Side-chain swaps in a minibinder against a rubrerythrin diiron-binding domain

The surface that this binder covered was a helical face and the long loop beside it, a mixture of aromatic, aliphatic and charged side chains. It belonged to a bacterial rubrerythrin diiron-binding domain-containing protein, and the binder was a helical miniprotein of 77 residues. Every structure and outcome here came from computation, and none from a laboratory measurement.

The target sequence was: MMPDHNIVDQLSIAYKTEISGYFFYNTAAIMVGDDKGKNIFSHLAKEELDHIRVISRIADSVKNGMGWIGYEEALREGVASQKGLPIFQGENDLIKRLEKNQTDVNAVAIAIENEESAVDFYSRLLKEAKTPVEKVVLTNFLEMEKGHLKILRWEAESLGKTGFWCGDMEYSVEKERE

The starting binder was: MVFTEAHVQAFLHNASSENPMTDEEVYQMLTSGAEEASTEDVRTRLRILRAYKERKPKASAVIDAAIRELEAELARR

Backbone model:
């Protein structure tokens, strides 16, 4: 039996999406004037880059017949130089939308949509995961994207209610109750 | 990916960050798909690579190779 081409295609889609987010978050970090907002977007950009590295290495391992490797192992190995990053095409819609309305509120709204799409995507992949390694890796991606979404939703609420960034990188159930 | 002026600034921002892309990662990102990219896009990628090289004065053969690859792509057009 040949490797599962559907999962390789899905990894390629994930890779392109993470790259779009990476450039959006760096652009948003530049645009936003408030230091707390800059720190949040810079942190998200860094996490997107880690995801790019992990996906690239896992895809390389799968294409070489070695199966999936774990998240931390993939991260330490870095981007697979011989395979190149799959690339393309299309404009970065997130950046275009930001350029049309360069406000903190809009930047956070776009970011929320990006993370909602990522959560939906990794949730679907997790349902189709076949091996324990695949499930662990996809669960890690899903939980990280859910964490990003919680942070961004909190900032959207703070900006809407107070006009200020919260700047908190951790989502807390106790903060919600309070 | 279509590279724009915003991408130039994003690359330079990342180059100054605590955990920037490696030279090999920059090479891969900016050379992949160049043959399908518009001439304007390829020129933007070259601007990024040249600016990146200026900010990292220690020359990297990988970045120089990326520049030559994109210059060759433009010459074929």
């Amino acid at each position: 039996m040949m490797p599962d081409h559907n999962i390789v295609d899905q990894l390629s889609i994930a890779y392109k999406t993470e790259i779009s987010g990476y450039f959006f978050y760096n652009t948003a970090a530049i645009m936003v004037g408030d230091d707390k907002g800059k720190n949040i977007f810079s942190h998200l950009a860094k996490e997107e880059l880690d995801h790019i590295r992990v996906i690239s290495r896992i895809a390389d391992s799968v294409k070489n017949g070695m199966g999936w490797i774990g998240y931390e192992e993939a991260l330490r190995e870095g981007v697979a130089s011989q395979k190149g990053l799959p690339i393309f095409q299309g404009e970065n819609d997130l950046i275009k939308r930001l350029e049309k309305n360069q406000t903190d509120v809009n930047a956070v709204a776009i970011a929320i949509e990006n993370e909602e799409s990522a959560v939906d995507f990794y949730s679907r992949l997790l349902k189709e995961a076949k091996t324990p390694v695949e499930k662990v890796v996809l669960t890690n991606f899903l939980e990280m994207e859910k964490g990003h979404l919680k942070i961004l939703r909190w900032e959207a609420e703070s900006l809407g209610k107070t006009g200020f960034w919260c700047g908190d990188m951790e989502y807390s159930v106790e903060k919600e109750r309070e | 990916m279509v590279f724009t002026e915003a991408h130039v600034q994003a690359f330079l921002h990342n180059a100054s960050s605590e955990n920037p892309m490696t030279d090999e990662e920059v090479y891969q990102m900016l050379t992949s798909g160049a043959e399908e990219a518009s001439t304007e896009d390829v020129r933007t990628r070259l601007r990024i690579l040249r600016a990146y090289k200026e900010r990292k004065p220690k020359a990297s053969a990988v970045i120089d190779a990326a520049i030559r690859e994109l210059e060759a792509e433009l010459a074929r057009r």

In the starting model, binder residues M1, F3, H7, A10, F11 and M29 gathered around the target's F23. The binder's N14 and M21 met target Y22, and its E25 formed a salt bridge with target R53. Each design made swaps in the best binder so far, which I will call the template, and was compared with it.

The first design, G33D/T39D, improved predicted binding. Binder G33, in a loop, had made no lasting contact, whereas the aspartate rested against target P86 and hydrogen-bonded to the backbone of target I87. A short carboxylate is well suited to an exposed backbone amide. Position 39, in the binder's third helix, stayed off the interface, so D33 seemed the likelier contributor, though the two were not separated. Both entered the template.

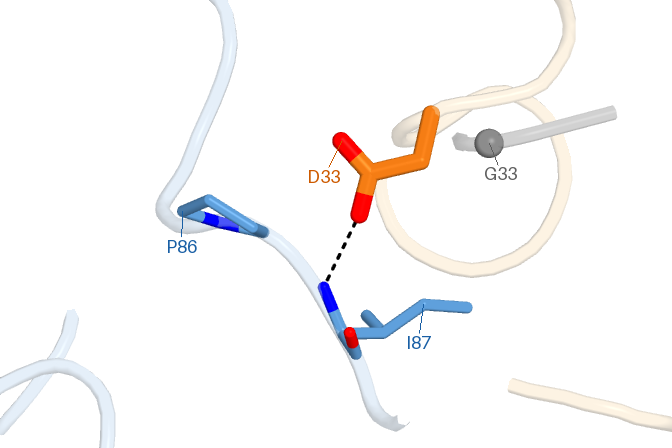
G33D is shown beside target P86 and I87, with the old side chain in gray, the new one in orange and target residues in blue. These views use one predicted model apiece and draw its polar contacts as dashes; the text follows the consensus of the predictions, so the two can differ.

With M21L/D33Q, predicted binding was greatly reduced. The binder's loop residue M21 had lain against target Y22 and L49, while D33 had held the target's loop. The variant could not be placed reliably, so there were no new contacts to inspect, and either swap might have been responsible.

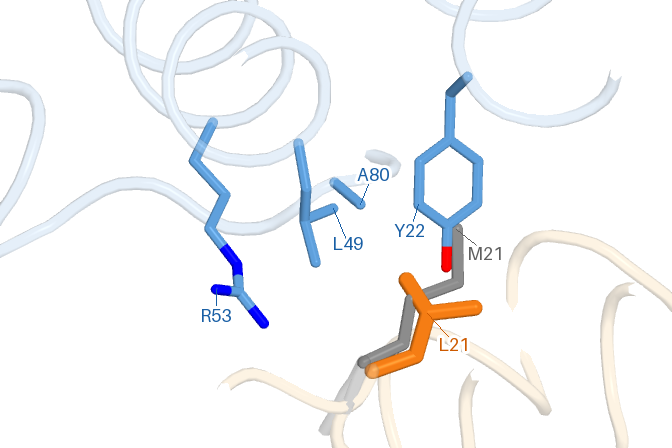
M21L is shown with target Y22, L49, R53 and A80.

A6G/D33S reduced predicted binding. Position 6, in the binder's first helix, only grazed target T27, I95 and E99 as either alanine or glycine. Serine at 33 lost the contacts with target P86 and I87, perhaps because it was too short, although glycine might also have loosened the helix. The template stayed as it was.

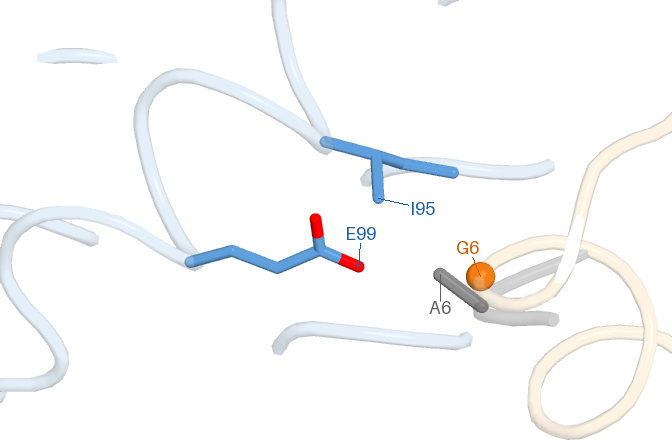
A6G is shown near target I95 and E99.

Next came H7Q/N19L, which sharply reduced predicted binding. Binder H7, in the first helix, had leaned on target F23 and I95, and the loop residue N19 had just brushed target K46 and L49. Losing a ring beside F23 was a plausible cost, but no dependable arrangement emerged to test that idea.

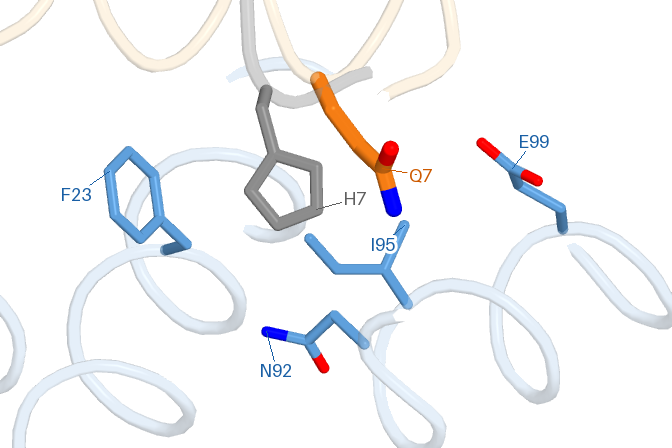
H7Q is shown among target F23, N92, I95 and E99.

For E25V/Q28R, both in the binder's second helix, predicted binding was greatly reduced. E25 had paired with target R53 and touched V79, and binder Q28 had bonded to the backbone of target Q82. Valine cannot form a salt bridge, which offered one explanation, but the variant's position on the target was uncertain.

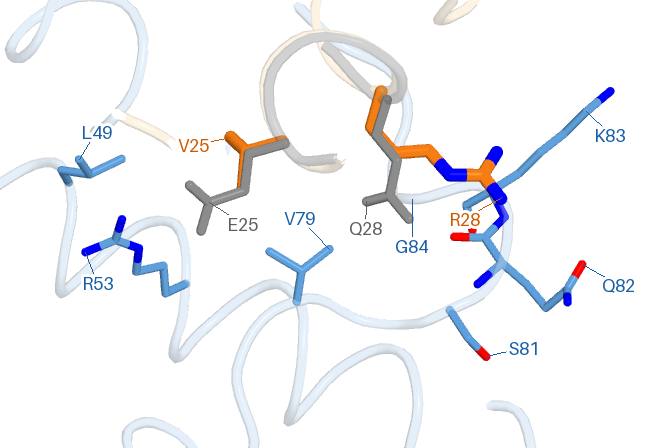
Q28R and E25V are laid onto the earlier design's pose, near target R53, V79, Q82 and G84.

A10S/M21L improved predicted binding and became the template. Serine at 10, in the first helix, kept alanine's contact with target F23 and added a hydrogen bond to target N26. A small hydroxyl side chain seemed to suit this boundary between a ring and an amide. Leucine at 21 met target Y22 and L49 as methionine had, which suggested that D33Q had been the greater problem in the earlier pairing.

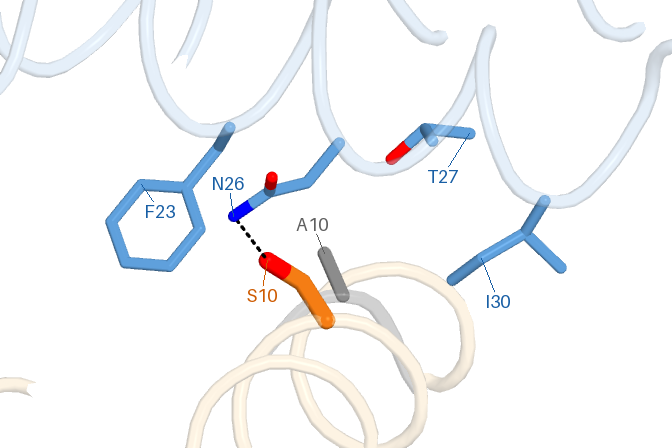
A10S is shown with target F23, N26, T27 and I30.

The design L21M/Q28R improved predicted binding, and both swaps were carried forward. The restored methionine kept the same partners. In this template, Q28 had only skimmed the target's loop, but arginine reached target D60 for a salt bridge, lay along V79, Q82 and G84, and hydrogen-bonded to the backbone of A80 and Q82. Its length and its many hydrogen-bond donors probably suited that loop. In hindsight, E25V looked the likelier cause of the loss with E25V/Q28R.

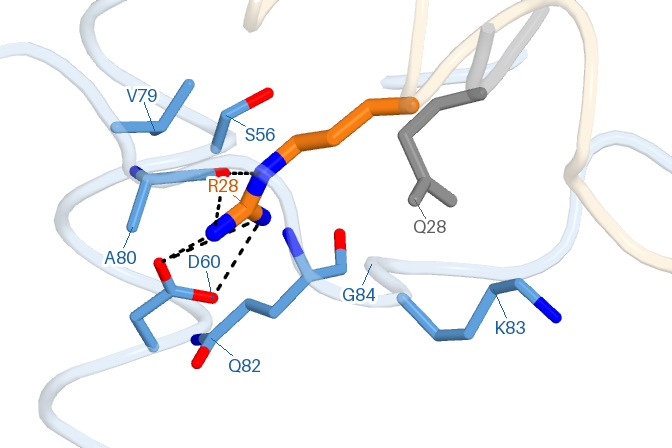
Q28R is shown with target D60, V79, A80, Q82 and G84.

After H13F/K56H, predicted binding was greatly reduced. Binder H13, in the first helix, had touched target I30, but the phenylalanine found no stable partner. The binder shifted, and its E24 and Y27 lost their contacts with the target's loop. Position 56, in a binder loop, had no steady contact before or after, so the contacts did not reveal which swap caused the movement.

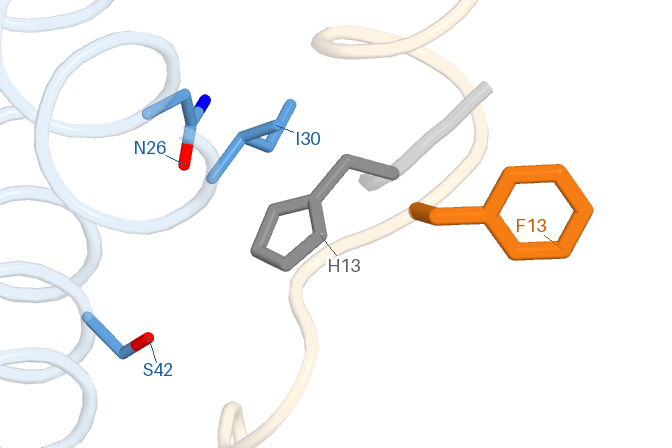
H13F is shown near target N26, I30 and S42.

F11E/E25V reduced predicted binding by a wide margin and gave no trustworthy model of the complex. One swap put a charge where the first helix had pressed on target F23, and the other removed the acid that paired with target R53. Either could have been costly.

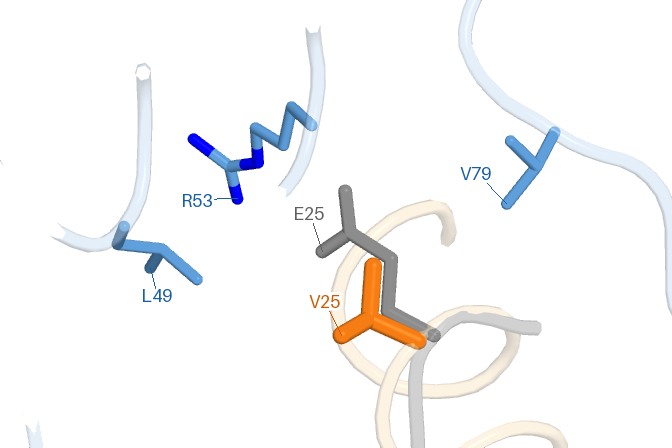
E25V is laid onto the earlier design's pose, beside target L49, R53 and V79.

With M1H/R28H, predicted binding was reduced. The binder's terminal M1 had rested on target I19 and I87, whereas histidine there only grazed G90 and E91. Histidine at 28, shorter than arginine and mostly uncharged, lost the salt bridge to target D60 and the backbone hydrogen bonds. Both sites gave up contacts, so neither could be singled out.

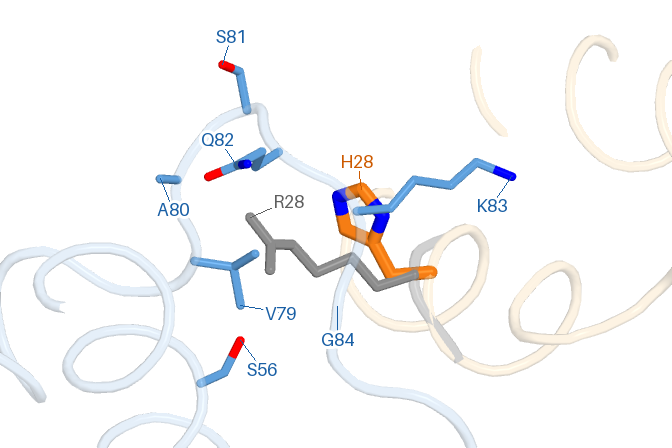
R28H is shown beside target S56 and the stretch from V79 to G84.

H13F/E18D improved predicted binding and gave the new template. Where histidine had met only target I30, phenylalanine now spread across N26, A29 and I30, a helical patch that plausibly favored a larger nonpolar ring. Binder position 18, in a loop, had no steady contact with either acid. Since F13 could evidently be accommodated, suspicion for the earlier loss moved toward K56H.

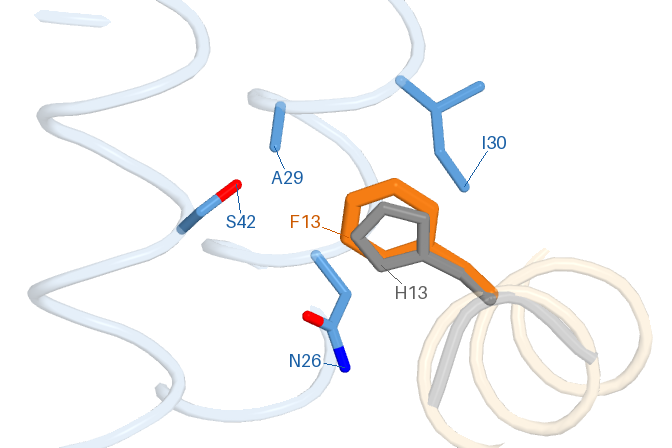
H13F is shown with target N26, A29, I30 and S42.

The pair S10A/K56H greatly reduced predicted binding. Alanine still touched target F23 but could not hydrogen-bond to N26. The binder moved, and its F13 came away from target N26 and A29. Both designs carrying K56H had now shifted and fared poorly, which hinted at an indirect effect that the contacts left unexplained.

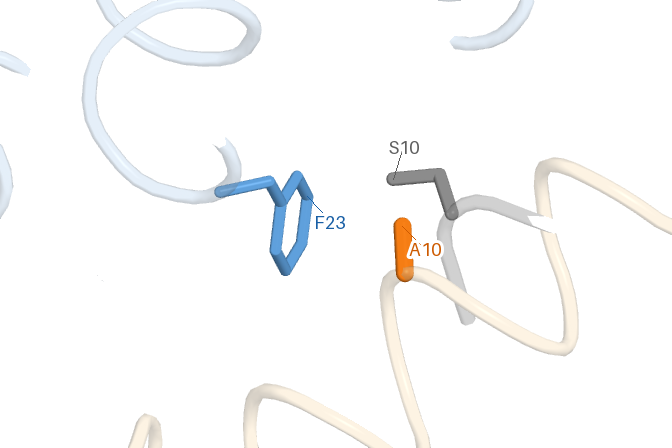
S10A is shown beside target F23, with the old binder laid onto the new pose.

For F11L/E69D, predicted binding was reduced. Leucine still met target F23, though without an aromatic ring. In the binder's fourth helix, E69 had formed a salt bridge with target K83, and aspartate, one carbon shorter, lost it. Both swaps were conservative, yet ring shape, reach or both appeared to matter.

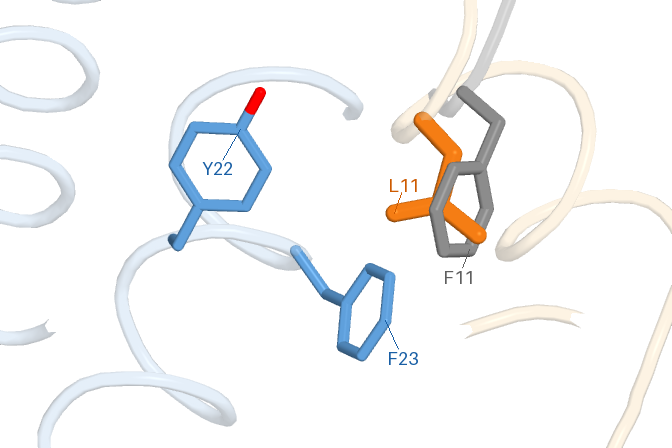
F11L is shown with target Y22 and F23.

M29W/D33L strongly reduced predicted binding. Tryptophan in the second helix kept methionine's contacts with target I19 and F23 and added A80 and Q82, but the binder changed position, possibly to make room. Leucine at 33 lost the hold on target P86 and I87. The added contacts apparently did not repay what was disturbed.

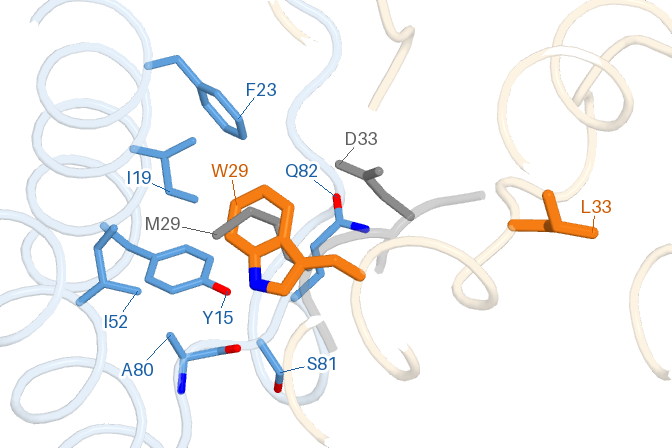
M29W and D33L are shown with target residues including I19, F23, A80 and Q82.

With P20K/E25S, predicted binding was greatly reduced, and the binder could not be docked with any certainty. The backbone of its loop residue P20 had hydrogen-bonded to target R53, and E25 had supplied the opposite charge. Changing both partners of that arginine probably removed an anchor, and the template was retained.

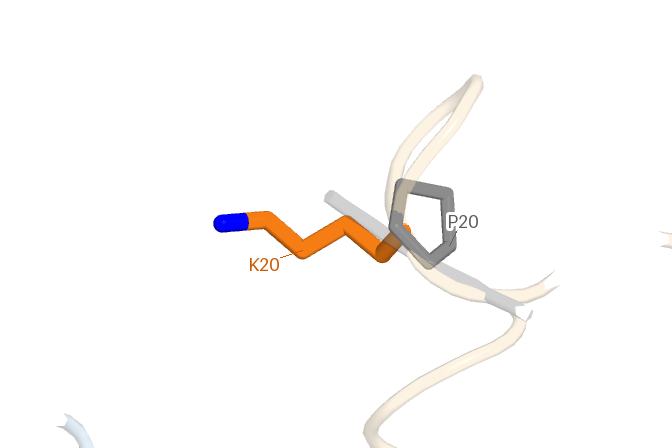
P20K is laid onto the earlier design's pose, with no target residue close enough to be drawn.

The best design overall was therefore the one produced by H13F/E18D. It carried A10S/H13F/E18D/Q28R/G33D/T39D relative to the start, and its predicted binding was greatly improved.

Its sequence was: MVFTEAHVQSFLFNASSDNPMTDEEVYRMLTSDAEEASDEDVRTRLRILRAYKERKPKASAVIDAAIRELEAELARR

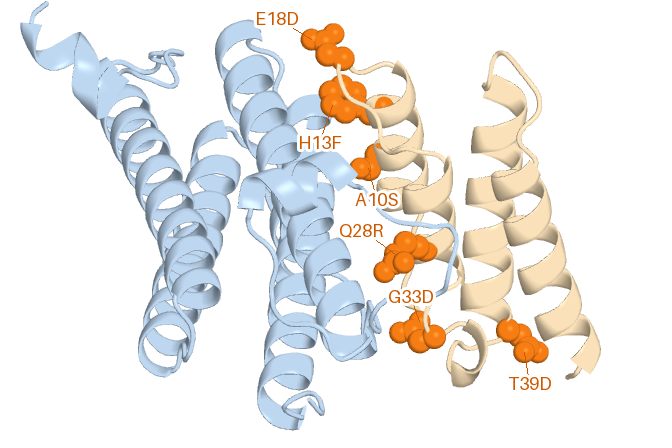
The whole final complex is shown with the target in pale blue, the binder in pale orange and the side chains that differ from the start as orange spheres.

So what did this target want from a binder? The predictions favored a largely nonpolar cover for target F23, built from binder H7, F11 and M29, with a small hydroxyl at position 10 reaching target N26. They favored phenylalanine at 13 over target A29 and I30, and accepted methionine or leucine at 21 against target Y22 and L49. Around that core, they favored glutamates at 25 and 69 facing target R53 and K83, arginine at 28 along the target's loop, and aspartate at 33 against the backbone of target I87. In the final model, binder R28 retained its contacts with target V79 and Q82 but not the D60 salt bridge, so that bridge was the less certain part of its role.

The predictions disfavored designs that replaced binder E25 or D33, removed the rings at 7 or 11, shortened 69, put tryptophan at 29 or put histidine at 56. Because the swaps came in pairs, each of these preferences remained an inference, best supported at 25 and 33, where every replacement of the acid came with reduced predicted binding.